# Designing a minibinder for a MarR-type protein

The binder covers a largely helical surface of an HTH MarR-type domain-containing protein from an Acidobacteriota bacterium, where hydrophobic patches lie among polar and charged side chains. Every structure and outcome here is computed rather than measured.

Target sequence: MPDHERDLVSGVIQLANLLTRRLAPIFERAKVTPQQWSILAALEDSESSMTLAGLARKLMVSKQNMTGMIARLEQLGLAERNEDPKDLRSSRVQLTRRGRALVEKLRPLYEDWCGKLGHDVPEREIAALTRTVDRLISELEQG

Starting binder, 72 residues: MSPELLFKLLKLLFLIGIYFAGKKKGITPEEVRKKIAEKGYAEDEVFEDFTRYMARSSGEYAYIDFFLKLLS

Predicted starting complex, target first:
């Protein structure tokens, strides 16, 4: 494997480990996982409900796995599903009042921490990183 | 960093953990997932447990060790 590909994988591993550990106190106090936080924050960013299928595509997970993740958030009282008024066979997902309150509390802490990391990183470089992460996920799911 | 990117980084670490746990056991990533499913674990639940484990662990190879313990 070429040196730059090995460096990429190692760098991703180190970044993910560091982020998980450094953000843990924020999420442990709120009694959510980092993965649950990411879903809840993505729902707030949409400003309205999203279809369950749309959320699954955005996060690159199967509809089956997304359904399970959302069911867990419903059990916690942080998200809810409703029928799509335009298509009764699809589900839309939105934050509950309690879920929105949780995101409003945690987002400033998350953004403060992340802003110190990304302060000087141009948006196009963050977009390039995102595309690389998407590609690696796709490759590993095919293998 | 957007919440979507954080989610994807965690998912990528999860998939990398499956890959290397498979290498240590001499099996493919598909076989790792099949063995986990045969033990009765839904993948969404495993991913939630993985993110919880990673938040509490300090080991450099925790992302691999999680799967090795689950497979044993």
């Amino acid at each position: 494997m070429p040196d730059h590909e090995r460096d990429l994988v190692s760098g991703v591993i180190q970044l993910a480990n560091l982020l998980t550990r450094r953000l843990a106190p924020i999420f442990e106090r709120a009694k959510v996982t980092p993965q649950q936080w990411s879903i809840l924050a993505a729902l707030e960013d949409s400003e309205s409900s999203m279809t369950l299928a749309g959320l699954a595509r955005k996060l690159m997970v199967s509809k089956q796995n997304m359904t399970g993740m959302i069911a867990r958030l419903e059990q916690l009282g942080l998200a809810e599903r409703n029928e799509d008024p335009k298509d009764l066979r699809s589900s839309r997902v939105q934050l509950t009042r309690r879920g929105r309150a949780l995101v409003e509390k945690l987002r400033p802490l998350y953004e403060d921490w992340c802003g110190k990391l990304g302060h000087d990183v141009p948006e196009r470089e963050i977009a390039a990183l995102t595309r690389t992460v998407d590609r690696l996920i796709s490759e590993l799911e095919q293998g | 960093m957007s919440p979507e990117l954080l989610f994807k980084l965690l998912k990528l670490l999860f998939l990398i953990g499956i890959y290397f746990a498979g290498k240590k056991k001499g099996i493919t990533p598909e076989e790792v997932r099949k063995k986990i499913a045969e033990k009765g674990y839904a993948e969404d639940e495993v991913f939630e447990d993985f993110t919880r484990y990673m938040a509490r662990s300090s080991g450099e190879y925790a992302y691999i060790d999680f799967f090795l313990k689950l497979l044993s």

Substitutions are always in the binder. Each round modifies the running best, which stays in place unless beaten.

## Round 1

Problem: Is Glu4Arg + Asp44Asn any cause for worry?

Solution: Yes, binding is predicted to worsen. In the binder's first helix, Glu4 forms a salt bridge with target Lys58; arginine puts a like charge there, a likely source of repulsion. Asn44, in the third helix, keeps aspartate's contacts.

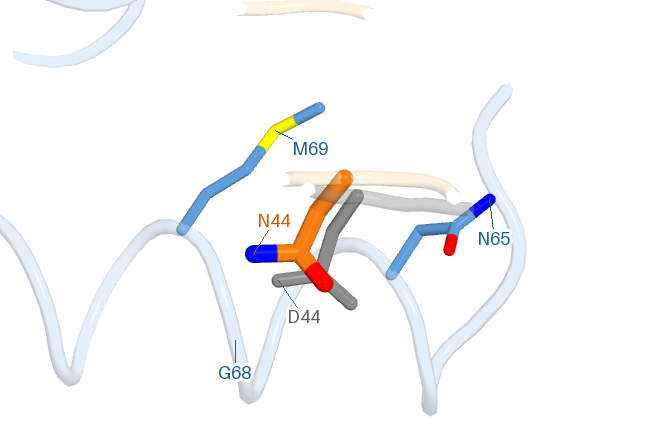
Asp44Asn beside target Asn65, Gly68 and Met69, with the old side chain gray, the new one orange and target residues blue. The close-ups each come from a single predicted structure, whose polar contacts are dashed; the discussion ignores those that don't recur across predictions.

## Round 2

Problem: What does Leu10Glu + Leu15Gln do to predicted binding?

Solution: Decline, and a large one. Glu10 adds a hydrogen bond to target Thr20, but Gln15 loses leucine's contact with target Ile137. Making these first-helix positions polar probably sacrifices hydrophobic burial.

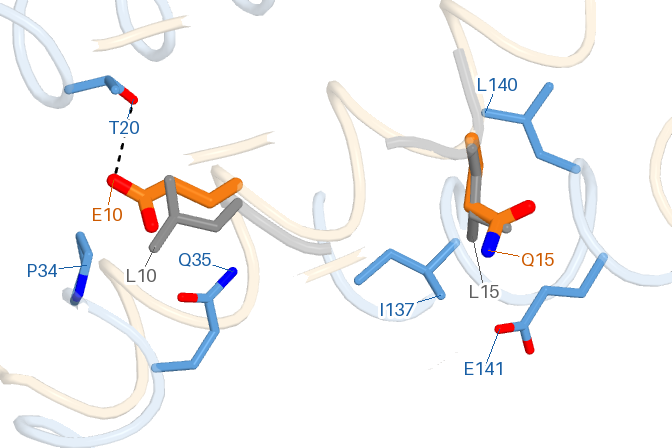
Leu10Glu and Leu15Gln with target Thr20, Pro34, Ile137 and Leu140.

## Round 3

Problem: Is predicted binding stronger or weaker with Leu10Trp + Pro29His?

Solution: Weaker. Trp10 trades target Pro34 for Ala16, Leu19 and Thr20, while His29, in the second helix, hydrogen-bonds to the backbone of target Leu140. These gains do not explain the decline; tryptophan may fit poorly.

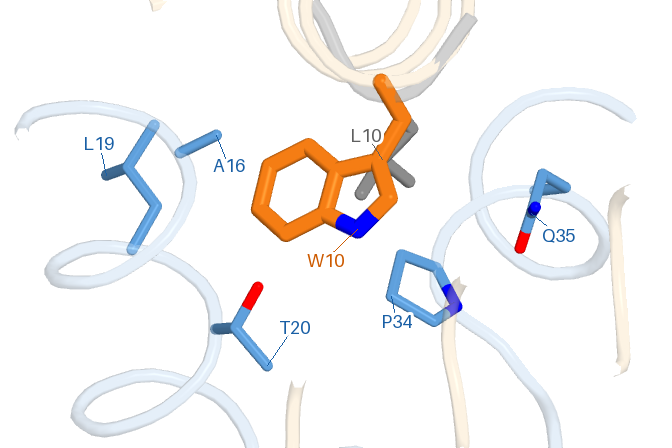
Leu10Trp with target Ala16, Leu19, Thr20 and Pro34.

## Round 4

Problem: True or false: Met1Leu + Leu15Phe would outperform the running best.

Solution: False, it is predicted to underperform badly. Leu1 preserves methionine's contacts with target Leu19, Tyr110 and Cys114. Phe15, like glutamine earlier, loses target Ile137, suggesting that leucine's shape matters as well as its hydrophobicity.

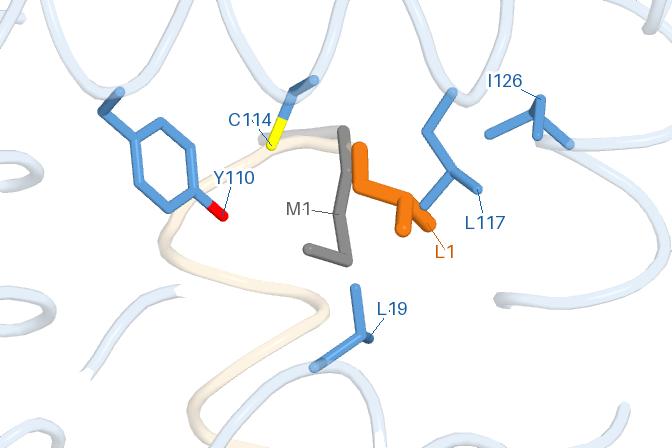
Met1Leu with target Leu19, Tyr110 and Cys114.

## Round 5

Problem: Does Leu9Glu + Phe47Tyr hold the target more firmly than the running best?

Solution: No, far less firmly, the model predicts. Binder Leu9 rests against target Leu15; glutamate also reaches target Leu19 and Val133, nonpolar neighbors that probably suit a charge poorly. In the third helix, Tyr47 loses target Gln35.

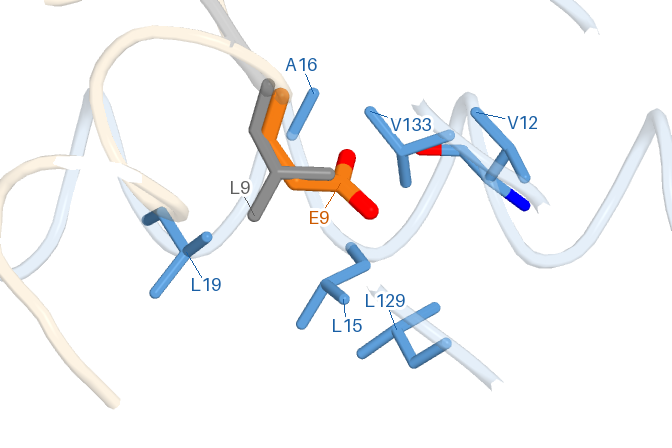
Leu9Glu with target Leu15, Leu19 and Val133.

## Round 6

Problem: How does Phe7Leu + Leu12Thr affect the thermodynamic favorability of binding?

Solution: It is predicted to go down. Without the ring, binder position 7 loses target Ile39, Val61 and Met69. The smaller, polar Thr12 loses target Val133 and Ile137. Either change could loosen the first helix.

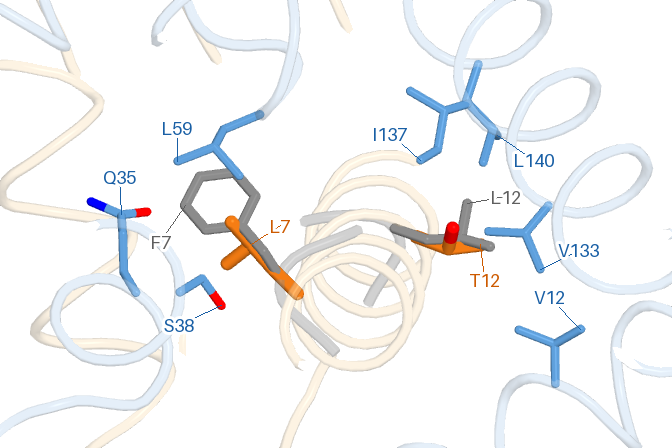
Phe7Leu and Leu12Thr with target Gln35, Leu59, Val133 and Ile137.

## Round 7

Problem: Should Asp44Asn + Glu48Asn worry us?

Solution: No, predicted binding is about the same. Asn48 exchanges a salt bridge with target Arg72 and a hydrogen bond to Gln36 for hydrogen bonds to target Thr33 and Gln35, which may compensate. Asn44 seems tolerated, pointing toward Arg4 as the trouble in round 1.

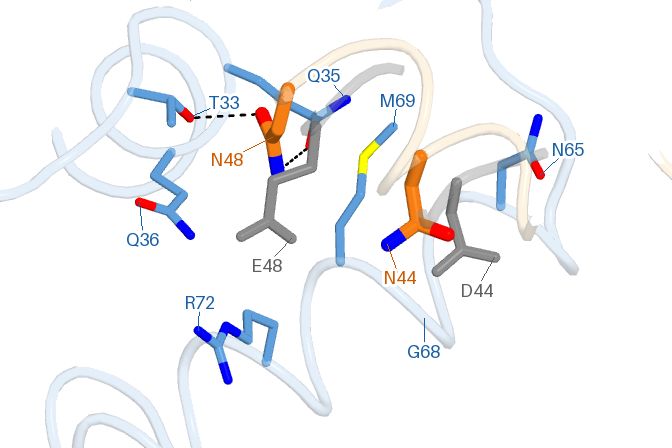
Asp44Asn and Glu48Asn with target Thr33, Gln35, Asn65 and Arg72.

## Round 8

Problem: Which word describes the predicted effect of Met1Phe + Phe7Gln on binding?

Solution: Decline. Gln7 hydrogen-bonds to target Gln35 but abandons its hydrophobic partners, including target Leu59, a plausible cost. At the binder's tip, Phe1 shifts from target Leu19 toward Leu117 and Ile126.

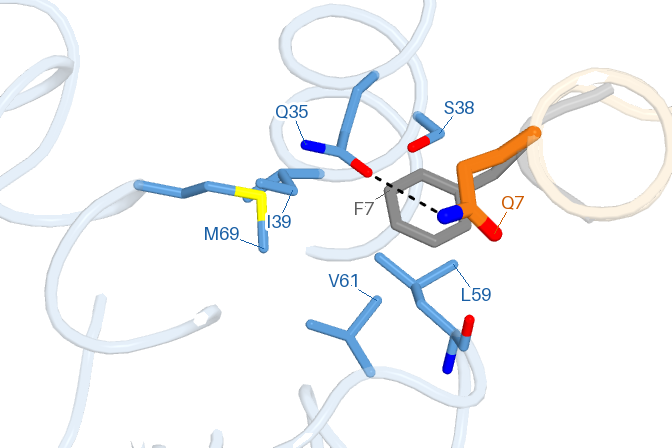
Phe7Gln with target Gln35, Leu59, Val61 and Met69.

## Round 9

Problem: Stronger or weaker: how is Phe47Trp + Glu48Pro expected to bind?

Solution: Weaker. Trp47 keeps target Gln35 and Met69, but Pro48 forfeits the bonds to target Gln36 and Arg72. Proline may also distort the binder's third helix.

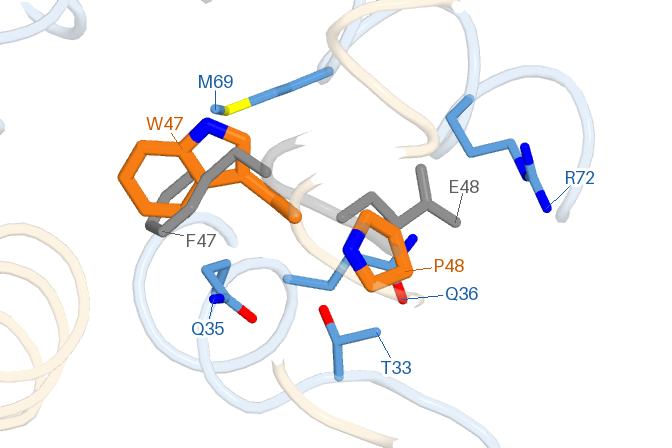
Phe47Trp and Glu48Pro with target Gln35, Gln36, Met69 and Arg72.

## Round 10

Problem: True or false: Pro3His + Ala55Phe would beat the running best.

Solution: False, it is predicted to fall short. His3 adds a hydrogen bond to target Asp45, and Phe55 spreads across target Thr20, Ala24, Phe27 and Pro34. The extra contacts leave the result unexplained, though proline may be useful for starting the first helix.

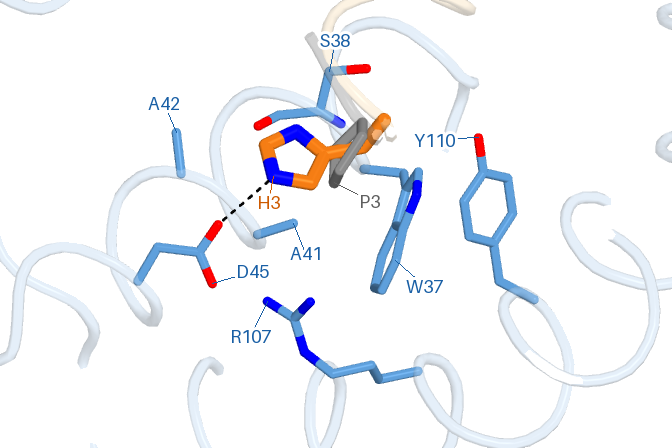
Pro3His with target Trp37, Ser38, Ala41 and Asp45.

## Round 11

Problem: Does Glu4Ile + Glu30Lys leave the target bound more firmly?

Solution: Yes, more firmly by prediction, and it becomes the running best. Ile4 loses the salt bridge but still lies against target Lys58 and Leu59, whose hydrocarbon portions may suit it better. Lys30, in the second helix, makes no stable contact here, though it could contribute indirectly.

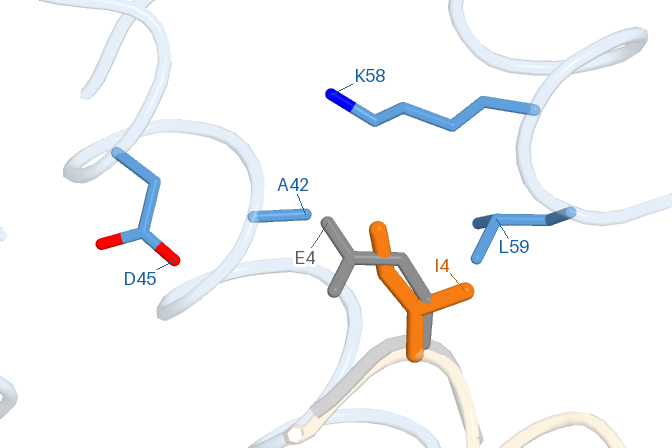
Glu4Ile with target Lys58 and Leu59.

## Round 12

Problem: What happens to the favorability of binding with Tyr19His + Met54Val?

Solution: It is predicted to rise, and both substitutions are carried forward. Val54 keeps target Thr20 and adds a backbone hydrogen bond to target Arg21, perhaps letting the third helix settle closer. Binder position 19 has no lasting contact before or after. Elsewhere, binder Arg33 gains a salt bridge with target Glu141.

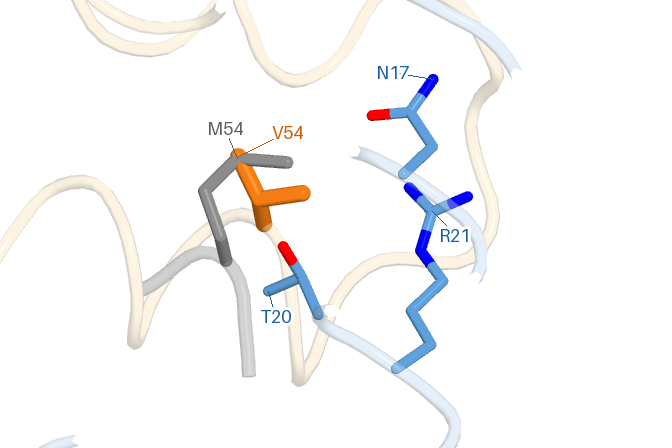
Met54Val with target Asn17, Thr20 and Arg21.

## Round 13

Problem: Is there reason to worry about Arg33Ser + Asp44Gln?

Solution: No, it seems to leave predicted binding alone. Ser33 drops the salt bridge with target Glu141, and Gln44 drops one with target Arg72 while gaining Met69. Neither bridge appears essential.

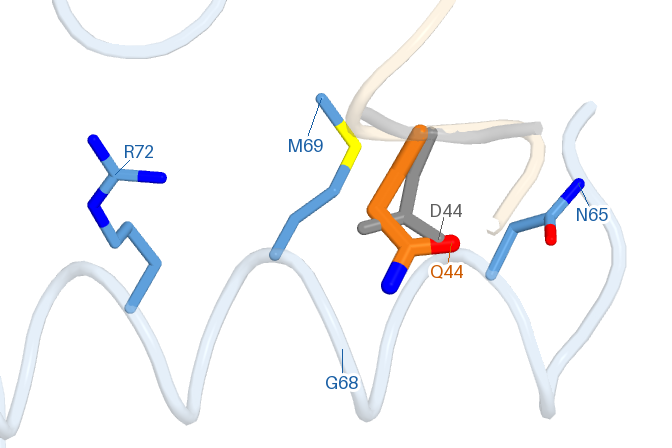
Asp44Gln with target Asn65, Gly68, Met69 and Arg72.

## Round 14

Problem: How does Glu43Ser + Ser57Tyr change predicted binding?

Solution: Decline, by a wide margin. Ser43 retains the hydrogen bond to target Asn65. In the loop after the third helix, Tyr57 loses serine's backbone hydrogen bond to target Arg21, perhaps because its bulk shifts the loop. Salt bridges to target Arg72 and Glu141 also disappear.

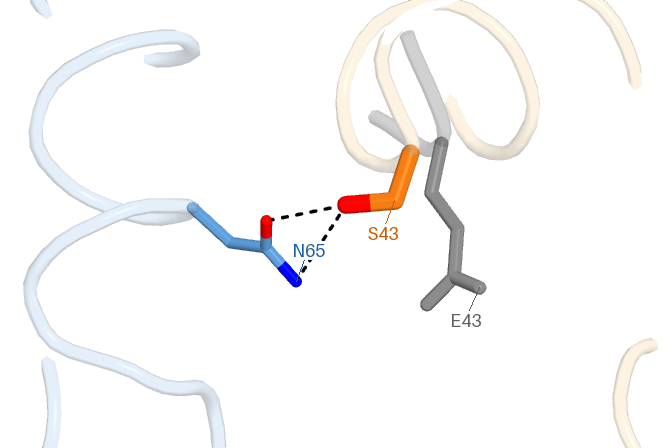
Glu43Ser with target Asn65.

## Round 15

Problem: Does Ile16Val + Val54Met make predicted binding stronger or weaker?

Solution: Weaker. Val16 still meets target Ile13, but the restored Met54 only grazes target Thr20 and loses the backbone bond to Arg21. This supports a branched residue at 54, without isolating its effect.

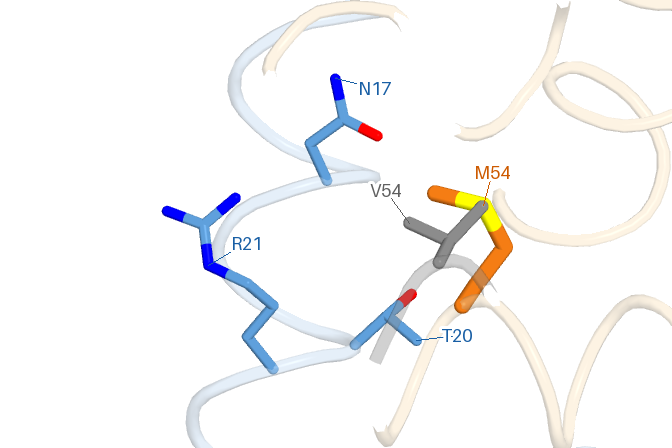
Val54Met with target Asn17, Thr20 and Arg21.

## Round 16

Problem: True or false: Phe7Leu + Leu9Phe would bind better than the running best.

Solution: False, it is predicted to do far worse. Leu7 loses target Ser38, Val61 and Met69. Phe9 extends to target Leu19, Leu129 and Val133; as with glutamate earlier, reaching farther may disturb the helix's fit.

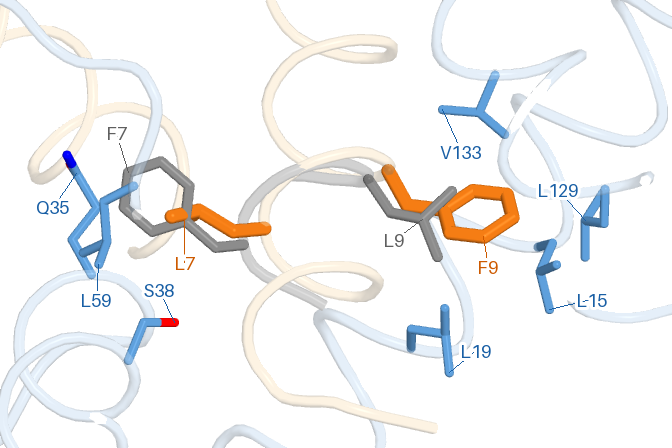
Phe7Leu and Leu9Phe with target Leu19, Ser38, Leu129 and Val133.

## Round 17

Problem: Would Pro3Gly + Glu48Ala grip the target more firmly?

Solution: No, less firmly in the model. Gly3 keeps its backbone bond to target Ser38 but loses packing against Trp37, Ala41 and Tyr110. Ala48 cannot maintain the bonds to target Thr33 and Arg72. Both losses could matter.

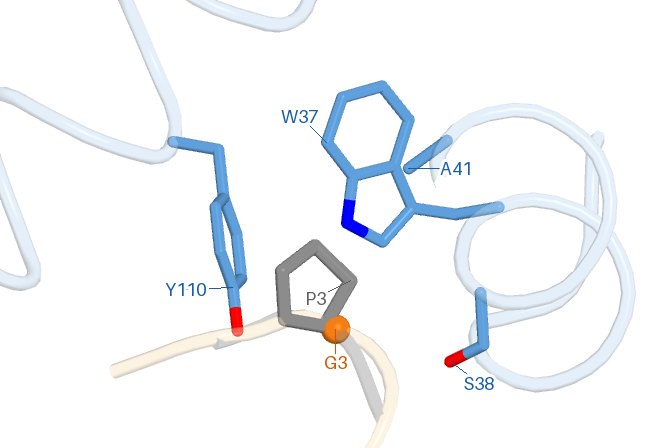
Pro3Gly with target Trp37, Ser38, Ala41 and Tyr110.

## Round 18

Problem: How does the favorability of binding respond to Glu48Gln + Val54Ile?

Solution: It is predicted to stay about level. Gln48 loses the salt bridge with target Arg72 but hydrogen-bonds to Thr33 and Gln36, so polarity may suffice without charge. Ile54 reproduces valine's contacts.

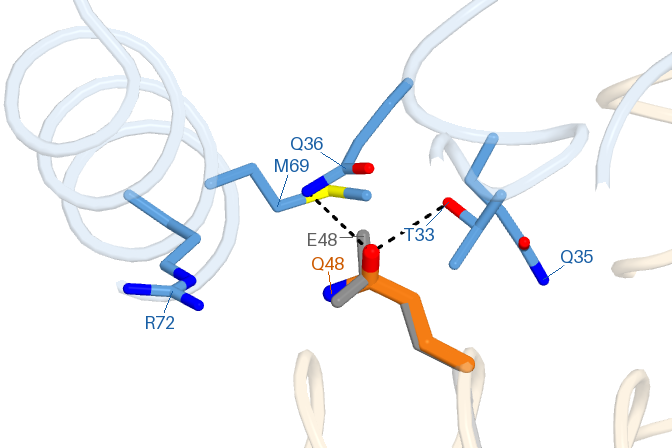
Glu48Gln with target Thr33, Gln36 and Arg72.

## Round 19

Problem: Need we worry about Phe7His + Lys11Leu?

Solution: No, predicted binding is roughly unchanged. His7 touches less of the target but keeps a ring and hydrogen-bonds to the backbone of target Leu59. Leu11 gives up bonds to target Met60 and Glu141 while lying against Met60 and Ile137. Gains and losses may cancel.

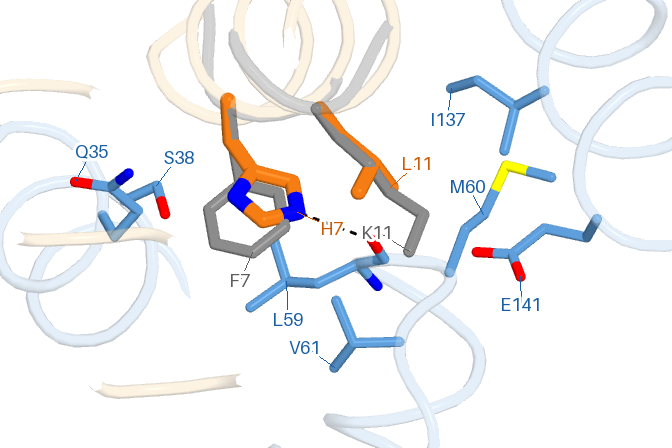
Phe7His and Lys11Leu with target Leu59, Met60, Ile137 and Glu141.

## What this target wants

The best design overall comes from round 12 and carries Glu4Ile + Tyr19His + Glu30Lys + Met54Val. It is predicted to bind better than the start, with a confidently modelled interface.

Final binder: MSPILLFKLLKLLFLIGIHFAGKKKGITPKEVRKKIAEKGYAEDEVFEDFTRYVARSSGEYAYIDFFLKLLS

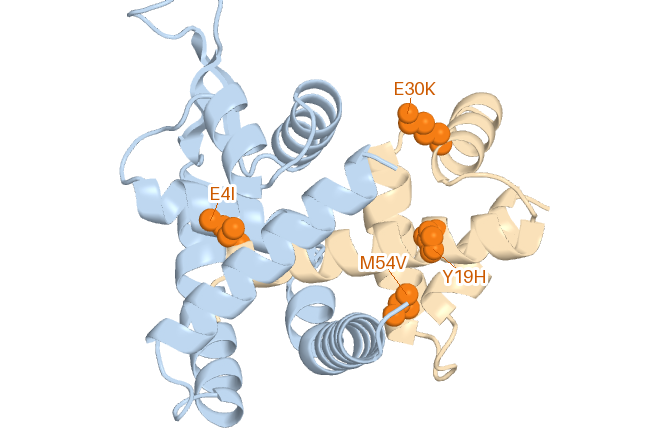
The final complex, with the target pale blue, the binder pale orange and side chains that differ from the start as orange spheres.

Because substitutions come in pairs, individual preferences are inferences. The predictions favor a largely hydrophobic first helix: Pro3 against target Trp37 and Ala41, Ile4 against target Lys58 and Leu59, and a ring at 7, with phenylalanine reaching target Val61 and Met69. They favor keeping leucine at binder positions 9, 10, 12 and 15, the last two covering target Ile137.

Along the third helix, they favor a hydrogen-bonding side chain at 48, charged or not, valine or isoleucine at 54 beside target Thr20, and serine in the following loop at 57, near target Arg21. The salt bridges from binder positions 33 and 44 look optional.

The predictions disfavor positive charge at binder position 4, polar or aromatic replacements for leucines 9, 10 and 15, proline or alanine at 48, and bulk at 57. A side chain that touches more of this target does not necessarily fit it better.